Interviewer: The target is a TlpA family protein disulfide reductase from bacteria. The binding site poses a mixed problem: an exposed tryptophan beside a cysteine and two prolines calls for greasy contact, yet acidic side chains sit close by, with an arginine at one edge. How does one small nanobody satisfy all of that? Here are the two chains, each numbered sequentially from its first residue.

Target: MRPMKKILALALVTFALSGTPAQKRSSLFQLPALDGRTVDLTRYRGQVVVLSFGATWCPPCREELPVLQRVADQYAGRPVAFFWVSIDDPEVSNDQLRQFVSRLGVRLPVLRDPEARILQEFKTEGVPALLILDRQGAPIGPPHVGFADPESYVNELTKTLEAMLKP

Starting nanobody: EVQLAESGGGLVEPGGSLRLSCAASGRTSNVIIYGWGRQAPGKQRELVATIYDSGNIYYVDSVKGRFTISRDNAKNTVYLQMNSLKPEDTAVYYCNAHYKYSPDAYRISWGQGTQVTVSS

In silico complex, binder last:
Amino acid sequence: MRPMKKILALALVTFALSGTPAQKRSSLFQLPALDGRTVDLTRYRGQVVVLSFGATWCPPCREELPVLQRVADQYAGRPVAFFWVSIDDPEVSNDQLRQFVSRLGVRLPVLRDPEARILQEFKTEGVPALLILDRQGAPIGPPHVGFADPESYVNELTKTLEAMLKP
Amino acid sequence: EVQLAESGGGLVEPGGSLRLSCAASGRTSNVIIYGWGRQAPGKQRELVATIYDSGNIYYVDSVKGRFTISRDNAKNTVYLQMNSLKPEDTAVYYCNAHYKYSPDAYRISWGQGTQVTVSS
Repeated sequence: MRPMKKILALALVTFALSGTPAQKRSSLFQLPALDGRTVDLTRYRGQVVVLSFGATWCPPCREELPVLQRVADQYAGRPVAFFWVSIDDPEVSNDQLRQFVSRLGVRLPVLRDPEARILQEFKTEGVPALLILDRQGAPIGPPHVGFADPESYVNELTKTLEAMLKP
Repeated sequence: EVQLAESGGGLVEPGGSLRLSCAASGRTSNVIIYGWGRQAPGKQRELVATIYDSGNIYYVDSVKGRFTISRDNAKNTVYLQMNSLKPEDTAVYYCNAHYKYSPDAYRISWGQGTQVTVSS
């Protein structure tokens, strides 16, 4: 009796690996704060991060900010960090940005991205824009652009945050 | 929607001049800011100059005194006059516009870019 050896030719499938998106994004999420320090948003792992992008020249951005502050107040003491990211060019000074948010009753930390590099990375071409990072620092989707209705805004953001905070 | 088309790029020797043009079309009456950015190979895009509908102007320090932004509202055209060009000005130059898209949102449009090369 001859043993029949079936040799199965295994096709070798090679996958080319590109550079990792997480390494490219670590420098992207290092933004200057109004006090001159650099904030590294990737160091907020363990927290959900909410980034609202806007500008002082943007009326719907101005209307969003007090509503966003209200949501931030509801999440005080919970693992959620809220930031406003100004895309204003440097002609708008840090003191002007402080006054702008203060007049709106907004106490969120303010960061600057005058090149709009984060929005460009996500192919987002409008403001106001809302980007949410999960507790691992990963974006949960493309930024949401626009601010129409305060109640819909609060309801959708709250629903998203509660879902992301569940164990 | 606002569409932007750049022109006037090219090859020039150090110390030379170029004038870039950006023709805007579409909903141009909604534009509140025009600007120029540039991206050199292997670098991030940087701001160059901005002109507001108020007439206020901003320049990045590296071009101040050498570059002049202006606009012609009748032609819906924005210009960048670049004088005393240096090799470090070599980049693709992009026009941009910020405009009211809806009551709820403002948008940013970018052109396709025009190459400027400064070399001997």

Designer: In the starting model, the binder's I32, I33 and H98 lie against the target's W57, and its Y106 covers W57, P59 and P60. Y52 and Y58 face the acidic stretch around D89, while Q44 and R45 reach R117. Everything here is computed, not measured: the structures are models, and so is each verdict that an edit helps, hurts or leaves binding alone.

Interviewer: Begin with Y58F, in CDR2. Y58 rests against the target's D89, P90 and E91. What happens when its hydroxyl goes?

Designer: Predicted binding is essentially unchanged, so the parent stays as it is. F58 touches the same three residues. The likely reason is that the aromatic ring makes most of the useful contact and the hydroxyl adds little.

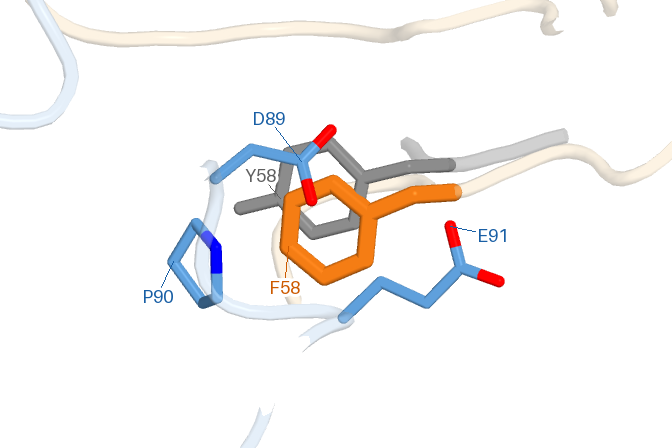
Y58F, with the old side chain in gray, the new one in orange and the target's D89, P90 and E91 in blue. Dashes in these pictures mark polar contacts in a single prediction; the discussion ignores those that don't recur across predictions.

Interviewer: The second design moves to CDR3, with A105V. A105 only grazes the target's P60, V127, P128, V145 and G146. Does a larger side chain find anything there?

Designer: This edit is predicted to strengthen binding, and V105 is carried into the new parent. The valine now sits firmly against V145. Nearby, the binder's Y106 also reaches C58, and its R107 forms a salt bridge with E125. A plausible reason is that valine offers more nonpolar surface than alanine to a largely nonpolar patch.

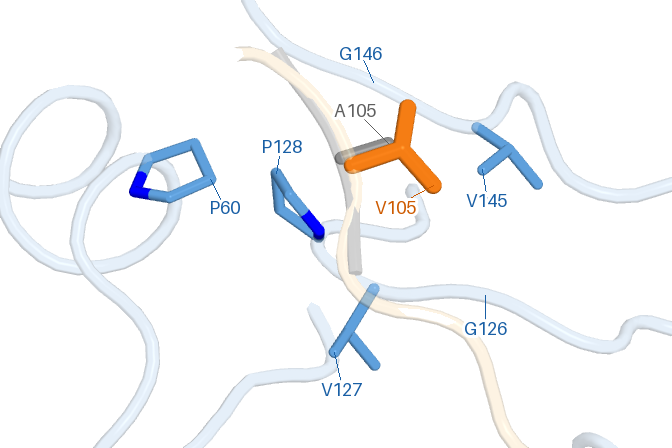
A105V, drawn with the target's P60, G126, V127, P128, V145 and G146.

Interviewer: Now I33N, in CDR1. I33 lies against W57, and the edit swaps a greasy side chain for a polar one of similar size.

Designer: The design is predicted to bind worse than the parent, so I33 stays. N33 makes only slight contact with W57. Q44 picks up a hydrogen bond to the target's R117, but that doesn't rescue the prediction. The probable cause is polarity: an amide is a poorer partner than a hydrocarbon for the tryptophan's broad nonpolar face.

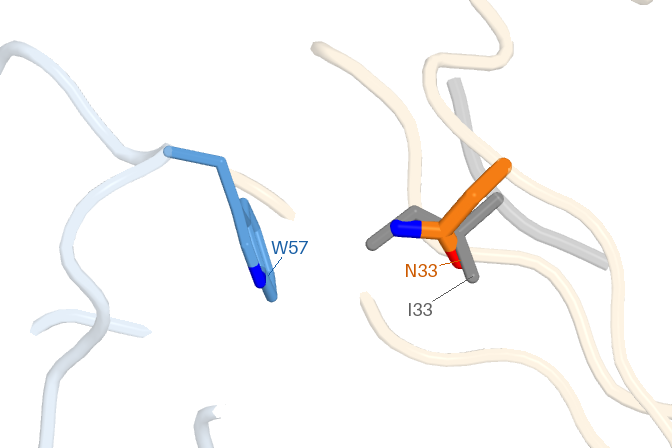
I33N beside the target's W57.

Interviewer: H98 in CDR3 also leans on W57. If the tryptophan likes greasy neighbors, what does H98L do?

Designer: It is predicted to weaken binding by a large margin, and the parent keeps H98. Yet L98 still rests against W57, so contact at this position doesn't explain the drop. Elsewhere, Q44 gains a hydrogen bond to R117, while R45 loses its backbone hydrogen bond to R117 and D104 loses its backbone pairing with F147. One possible reason is that leucine lacks histidine's aromatic, polar ring, but the model doesn't settle the matter.

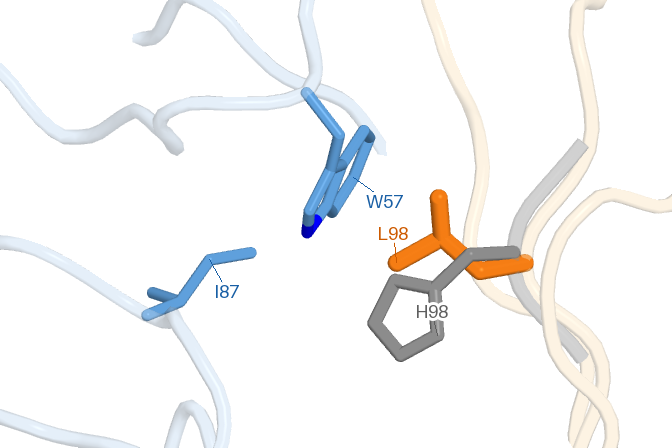
H98L, shown with the target's W57 and I87.

Interviewer: Y58F comes up again, this time on the parent carrying V105. Y58 still covers D89, P90 and E91. Does the new background change the answer?

Designer: No, the two designs are predicted to bind about equally well, and Y58 remains. F58 keeps P90 and E91 but no longer rests on D89, and the salt bridge between the binder's R107 and the target's E125 disappears. Neither loss shows up in the verdict. As before, the ring seems to be the part that counts.

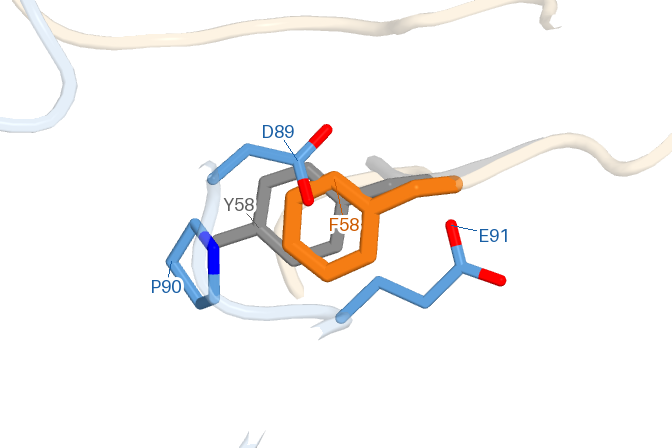
Y58F in the V105 background, with the target's D89, P90 and E91.

Interviewer: Y52F is the same chemical change at a neighboring CDR2 position. Y52 touches D89 and also hydrogen-bonds to it. Is this hydroxyl equally dispensable?

Designer: Far from it: the edit is predicted to diminish binding severely, and the parent is kept. The model no longer places the binder with any confidence, so there are no new contacts to read. The likely reason is that phenylalanine cannot make the hydrogen bond that tyrosine's hydroxyl offers to the acidic D89.

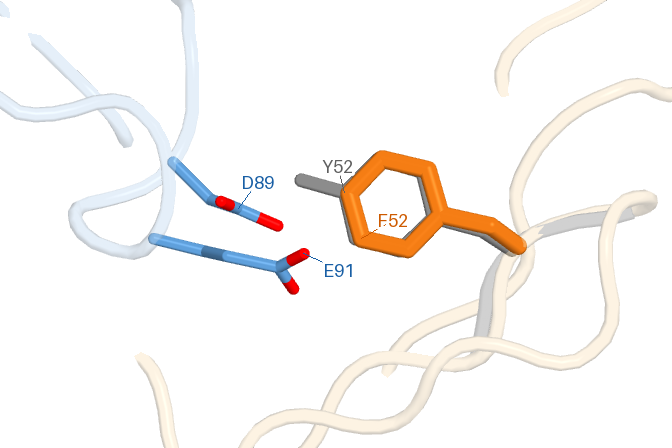
Y52F near the target's D89 and E91.

Interviewer: Back to CDR1 for I32L. I32 sits against W57, and leucine is just as greasy and the same size. Should that be a safe swap?

Designer: It is predicted to bind worse, so I32 stays in the parent. L32 hardly meets W57, and the R107 salt bridge with E125 is lost too. Since size and polarity are matched, the difference probably lies in shape: isoleucine and leucine branch at different points along the side chain.

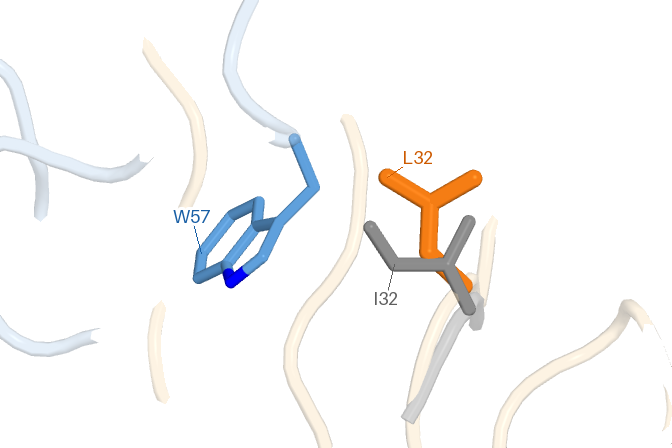
I32L beside the target's W57.

Interviewer: Next is N56R, in CDR2. N56 makes only glancing contact with the target's E91. What does a positive charge do here?

Designer: The edit is predicted to boost binding, and R56 joins V105 in the parent. R56 forms a salt bridge with D89. Q44 gains a hydrogen bond to R117, while T50 gives up one to D89. Opposite charges offer the simplest explanation, since this part of the target is acidic.

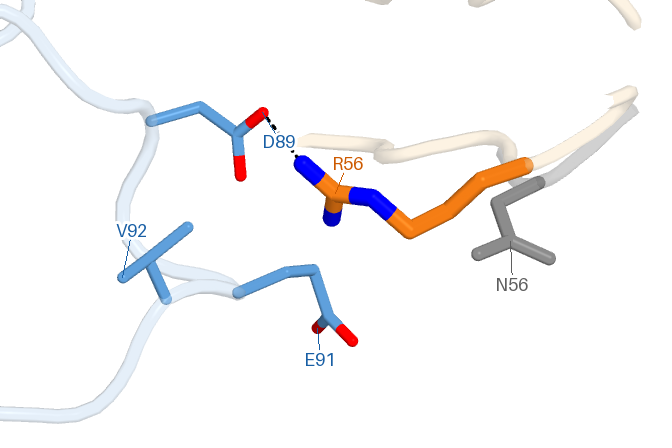
N56R with the target's D89, E91 and V92.

Interviewer: D104 in CDR3 pairs backbone to backbone with F147 and rests against F147 and A148. Those are nonpolar neighbors, so how does D104I fare?

Designer: Much worse, according to the prediction, and D104 is retained. The puzzle is that I104 keeps every one of those contacts, including the backbone pairing, so the listed contacts don't explain the loss. A tentative reading is that this position needs a polar side chain, whatever its neighbors suggest.

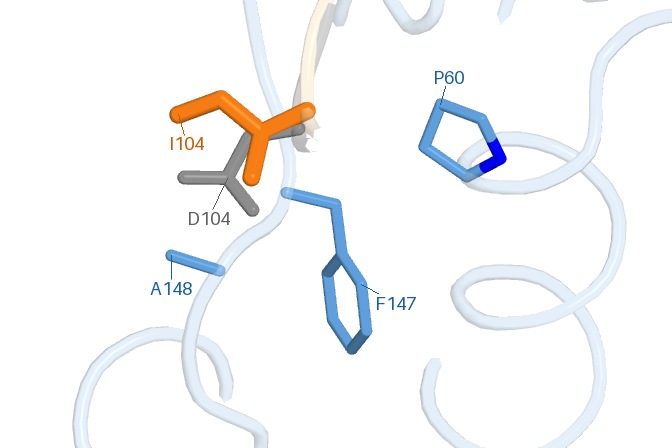
D104I, drawn with the target's P60, F147 and A148.

Interviewer: Then D104N tests part of that idea. It starts from the same D104 contacts with F147 and A148, but removes the charge and keeps a polar group of similar size.

Designer: Predicted binding holds level with the parent, which stays unchanged. N104 preserves the backbone pairing and the contacts with F147 and A148, though Q44 loses its hydrogen bond to R117. Taken with the isoleucine result, this suggests that polarity matters at 104 and the negative charge itself does not.

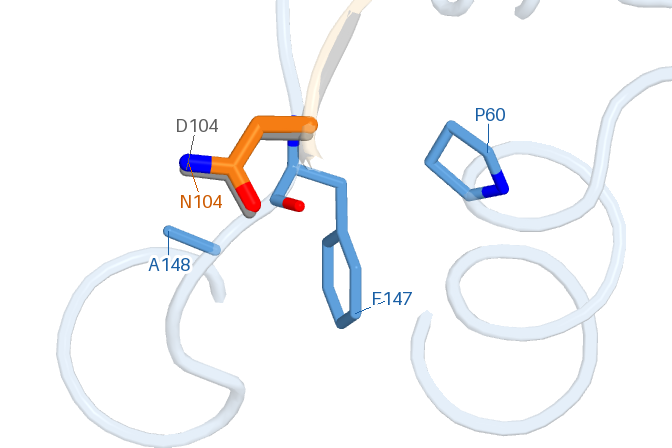
D104N, drawn with the target's P60, F147 and A148.

Interviewer: R56F goes back to the arginine now in the parent, which holds a salt bridge with D89. Could an aromatic ring do as well there?

Designer: The replacement is predicted to weaken binding greatly, so R56 stays. F56 merely brushes E91, and the salt bridge is gone. Phenylalanine has no charge to offer D89, which probably accounts for much of the loss.

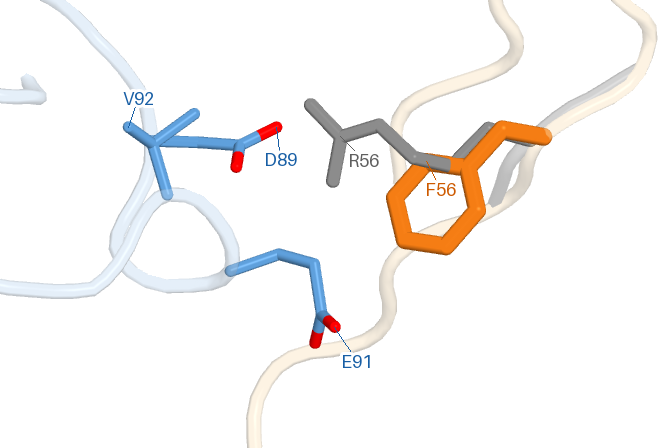
R56F with the target's D89, E91 and V92.

Interviewer: I108R adds a second arginine, this time in CDR3. I108 pairs backbone to backbone with the target's E125. Does more positive charge help?

Designer: It is predicted to bind worse, and I108 remains. The whole binder shifts. R108 lies against W57, forms a salt bridge with D89, and its side chain hydrogen-bonds to the backbone of I87 and P114. V105 also gains contact with G126. But I108's pairing with E125 is lost, along with Y52's hydrogen bond to D89, R45's to Q120 and L47's backbone bond to E115. The new charge contacts apparently don't repay what the shift costs.

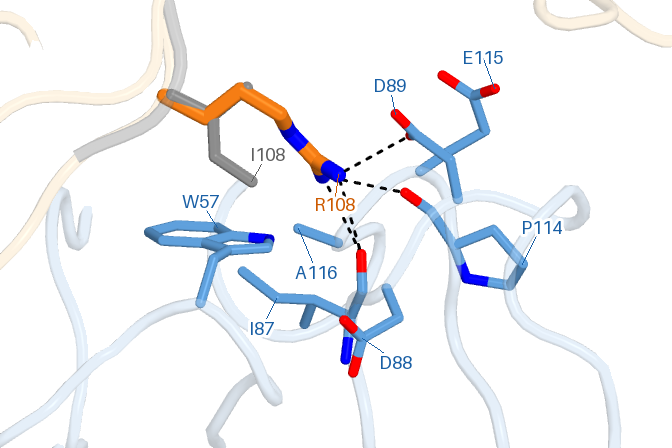
I108R, with the old binder laid onto the new pose and the target's W57, I87, D88, D89, P114, E115 and A116 drawn.

Interviewer: R107G, also in CDR3, removes an arginine. R107 rests on E125 and forms a salt bridge with it. What is left without that side chain?

Designer: A better design, by prediction: the edit is expected to strengthen binding, and G107 joins V105 and R56 in the parent. The glycine itself has only faint contact with E125 and G126. Around it, though, I108 now rests against E125 and G126, and R45 against E115. Perhaps removing the bulky side chain lets its neighbors sit closer, which would outweigh the lost salt bridge.

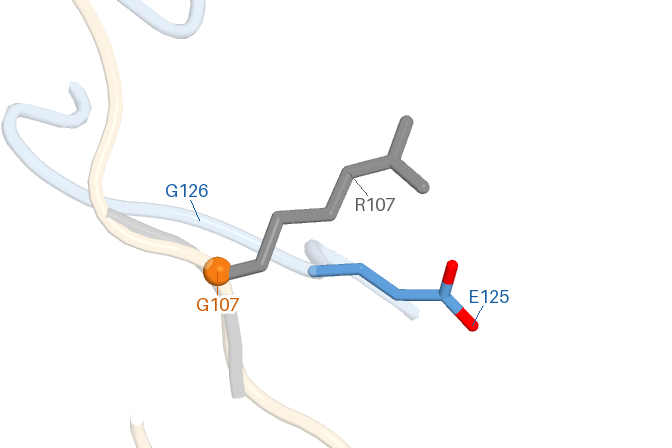
R107G beside the target's E125 and G126.

Interviewer: R56Y gives position 56 another aromatic, this one with a hydroxyl. R56 still holds its salt bridge with D89. Is that polar group enough?

Designer: It doesn't appear to be: the design is predicted to bind worse than the parent, and R56 stays. Y56 does rest against E91, but the salt bridge with D89 is gone. A neutral hydroxyl is probably a weak substitute for a full positive charge beside an acid.

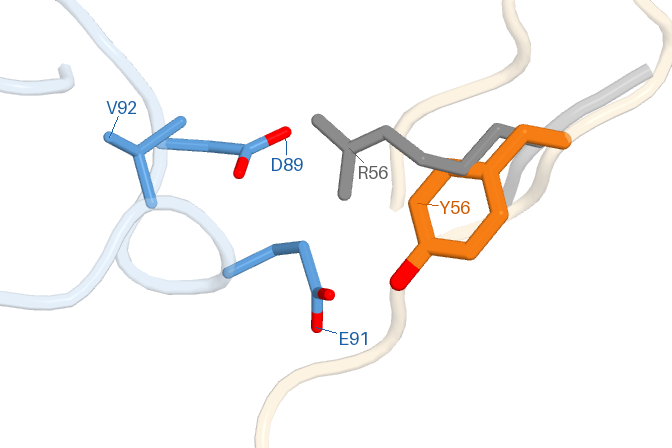
R56Y with the target's D89, E91 and V92.

Interviewer: T50W puts a very large side chain in CDR2, where T50 has only marginal contact with D89. Is there room to fill?

Designer: The edit is predicted to diminish binding drastically, so T50 is kept. The model finds no placement it can trust, which leaves no contacts to interpret. Tryptophan is far bulkier than threonine, so crowding is the likeliest explanation, though an unproven one.

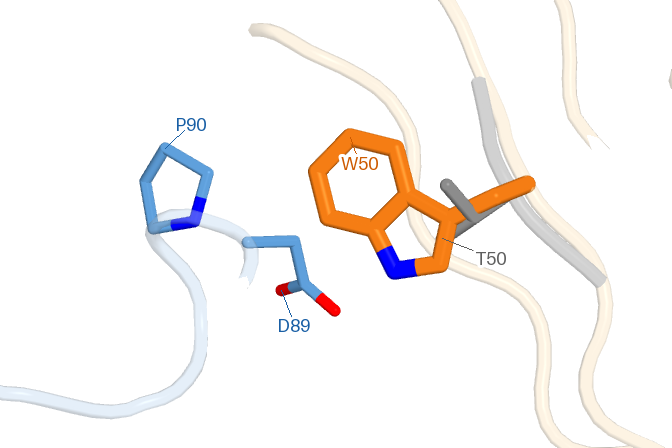
T50W, laid onto the earlier design's pose, with the target's D89 and P90.

Interviewer: Y58E returns to the tyrosine that covers D89, P90 and E91, and replaces its ring with an acid.

Designer: Binding is predicted to be far worse, and the parent keeps Y58. E58 touches only E91. T50 gains a hydrogen bond to D89, but R56 loses its salt bridge there, and W110 lets go of the target's L119. Repulsion is the natural suspect, since the edit places a negative charge among the target's own acids and also removes the ring.

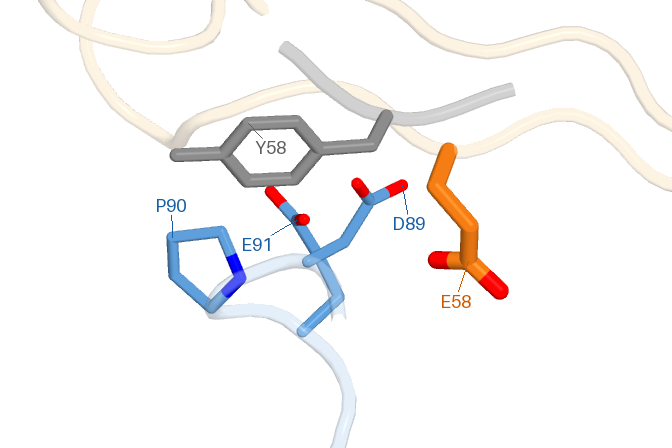
Y58E with the target's D89, P90 and E91.

Interviewer: So which design stands as the overall best?

Designer: The parent carrying A105V, N56R and R107G. It is predicted to bind far better than the starting nanobody, and its modelled interface is a confident one.

Final nanobody: EVQLAESGGGLVEPGGSLRLSCAASGRTSNVIIYGWGRQAPGKQRELVATIYDSGRIYYVDSVKGRFTISRDNAKNTVYLQMNSLKPEDTAVYYCNAHYKYSPDVYGISWGQGTQVTVSS

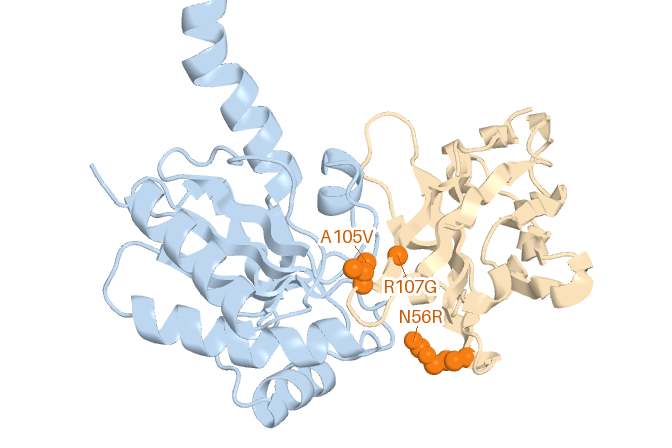
The whole final complex, with the target in pale blue, the binder in pale orange and the side chains that differ from the start as orange spheres.

Interviewer: What does this target want from a binder?

Designer: The predictions favor three kinds of contact. Around W57, they favor isoleucine at 32 and 33, since even leucine at 32 is predicted to cost binding, and histidine at 98, for reasons that stay unclear. Y106 covers W57, C58, P59 and P60 in the final model, but no edit tests it.

Facing D89 and E91, they favor a tyrosine at 52 that keeps its hydroxyl, an aromatic ring at 58 with or without one, and a positive charge at 56. An acid at 58 or a bulky side chain at 50 is best avoided.

Along the loops near E125 and F147, they favor valine over alanine at 105, a polar residue at 104, isoleucine at 108 and glycine over arginine at 107. The two arginine results in that loop carry a caution: a salt bridge in a model is no guarantee of better predicted binding. It seems to pay at 56, but not at 107 or 108, where it comes at the expense of other contacts.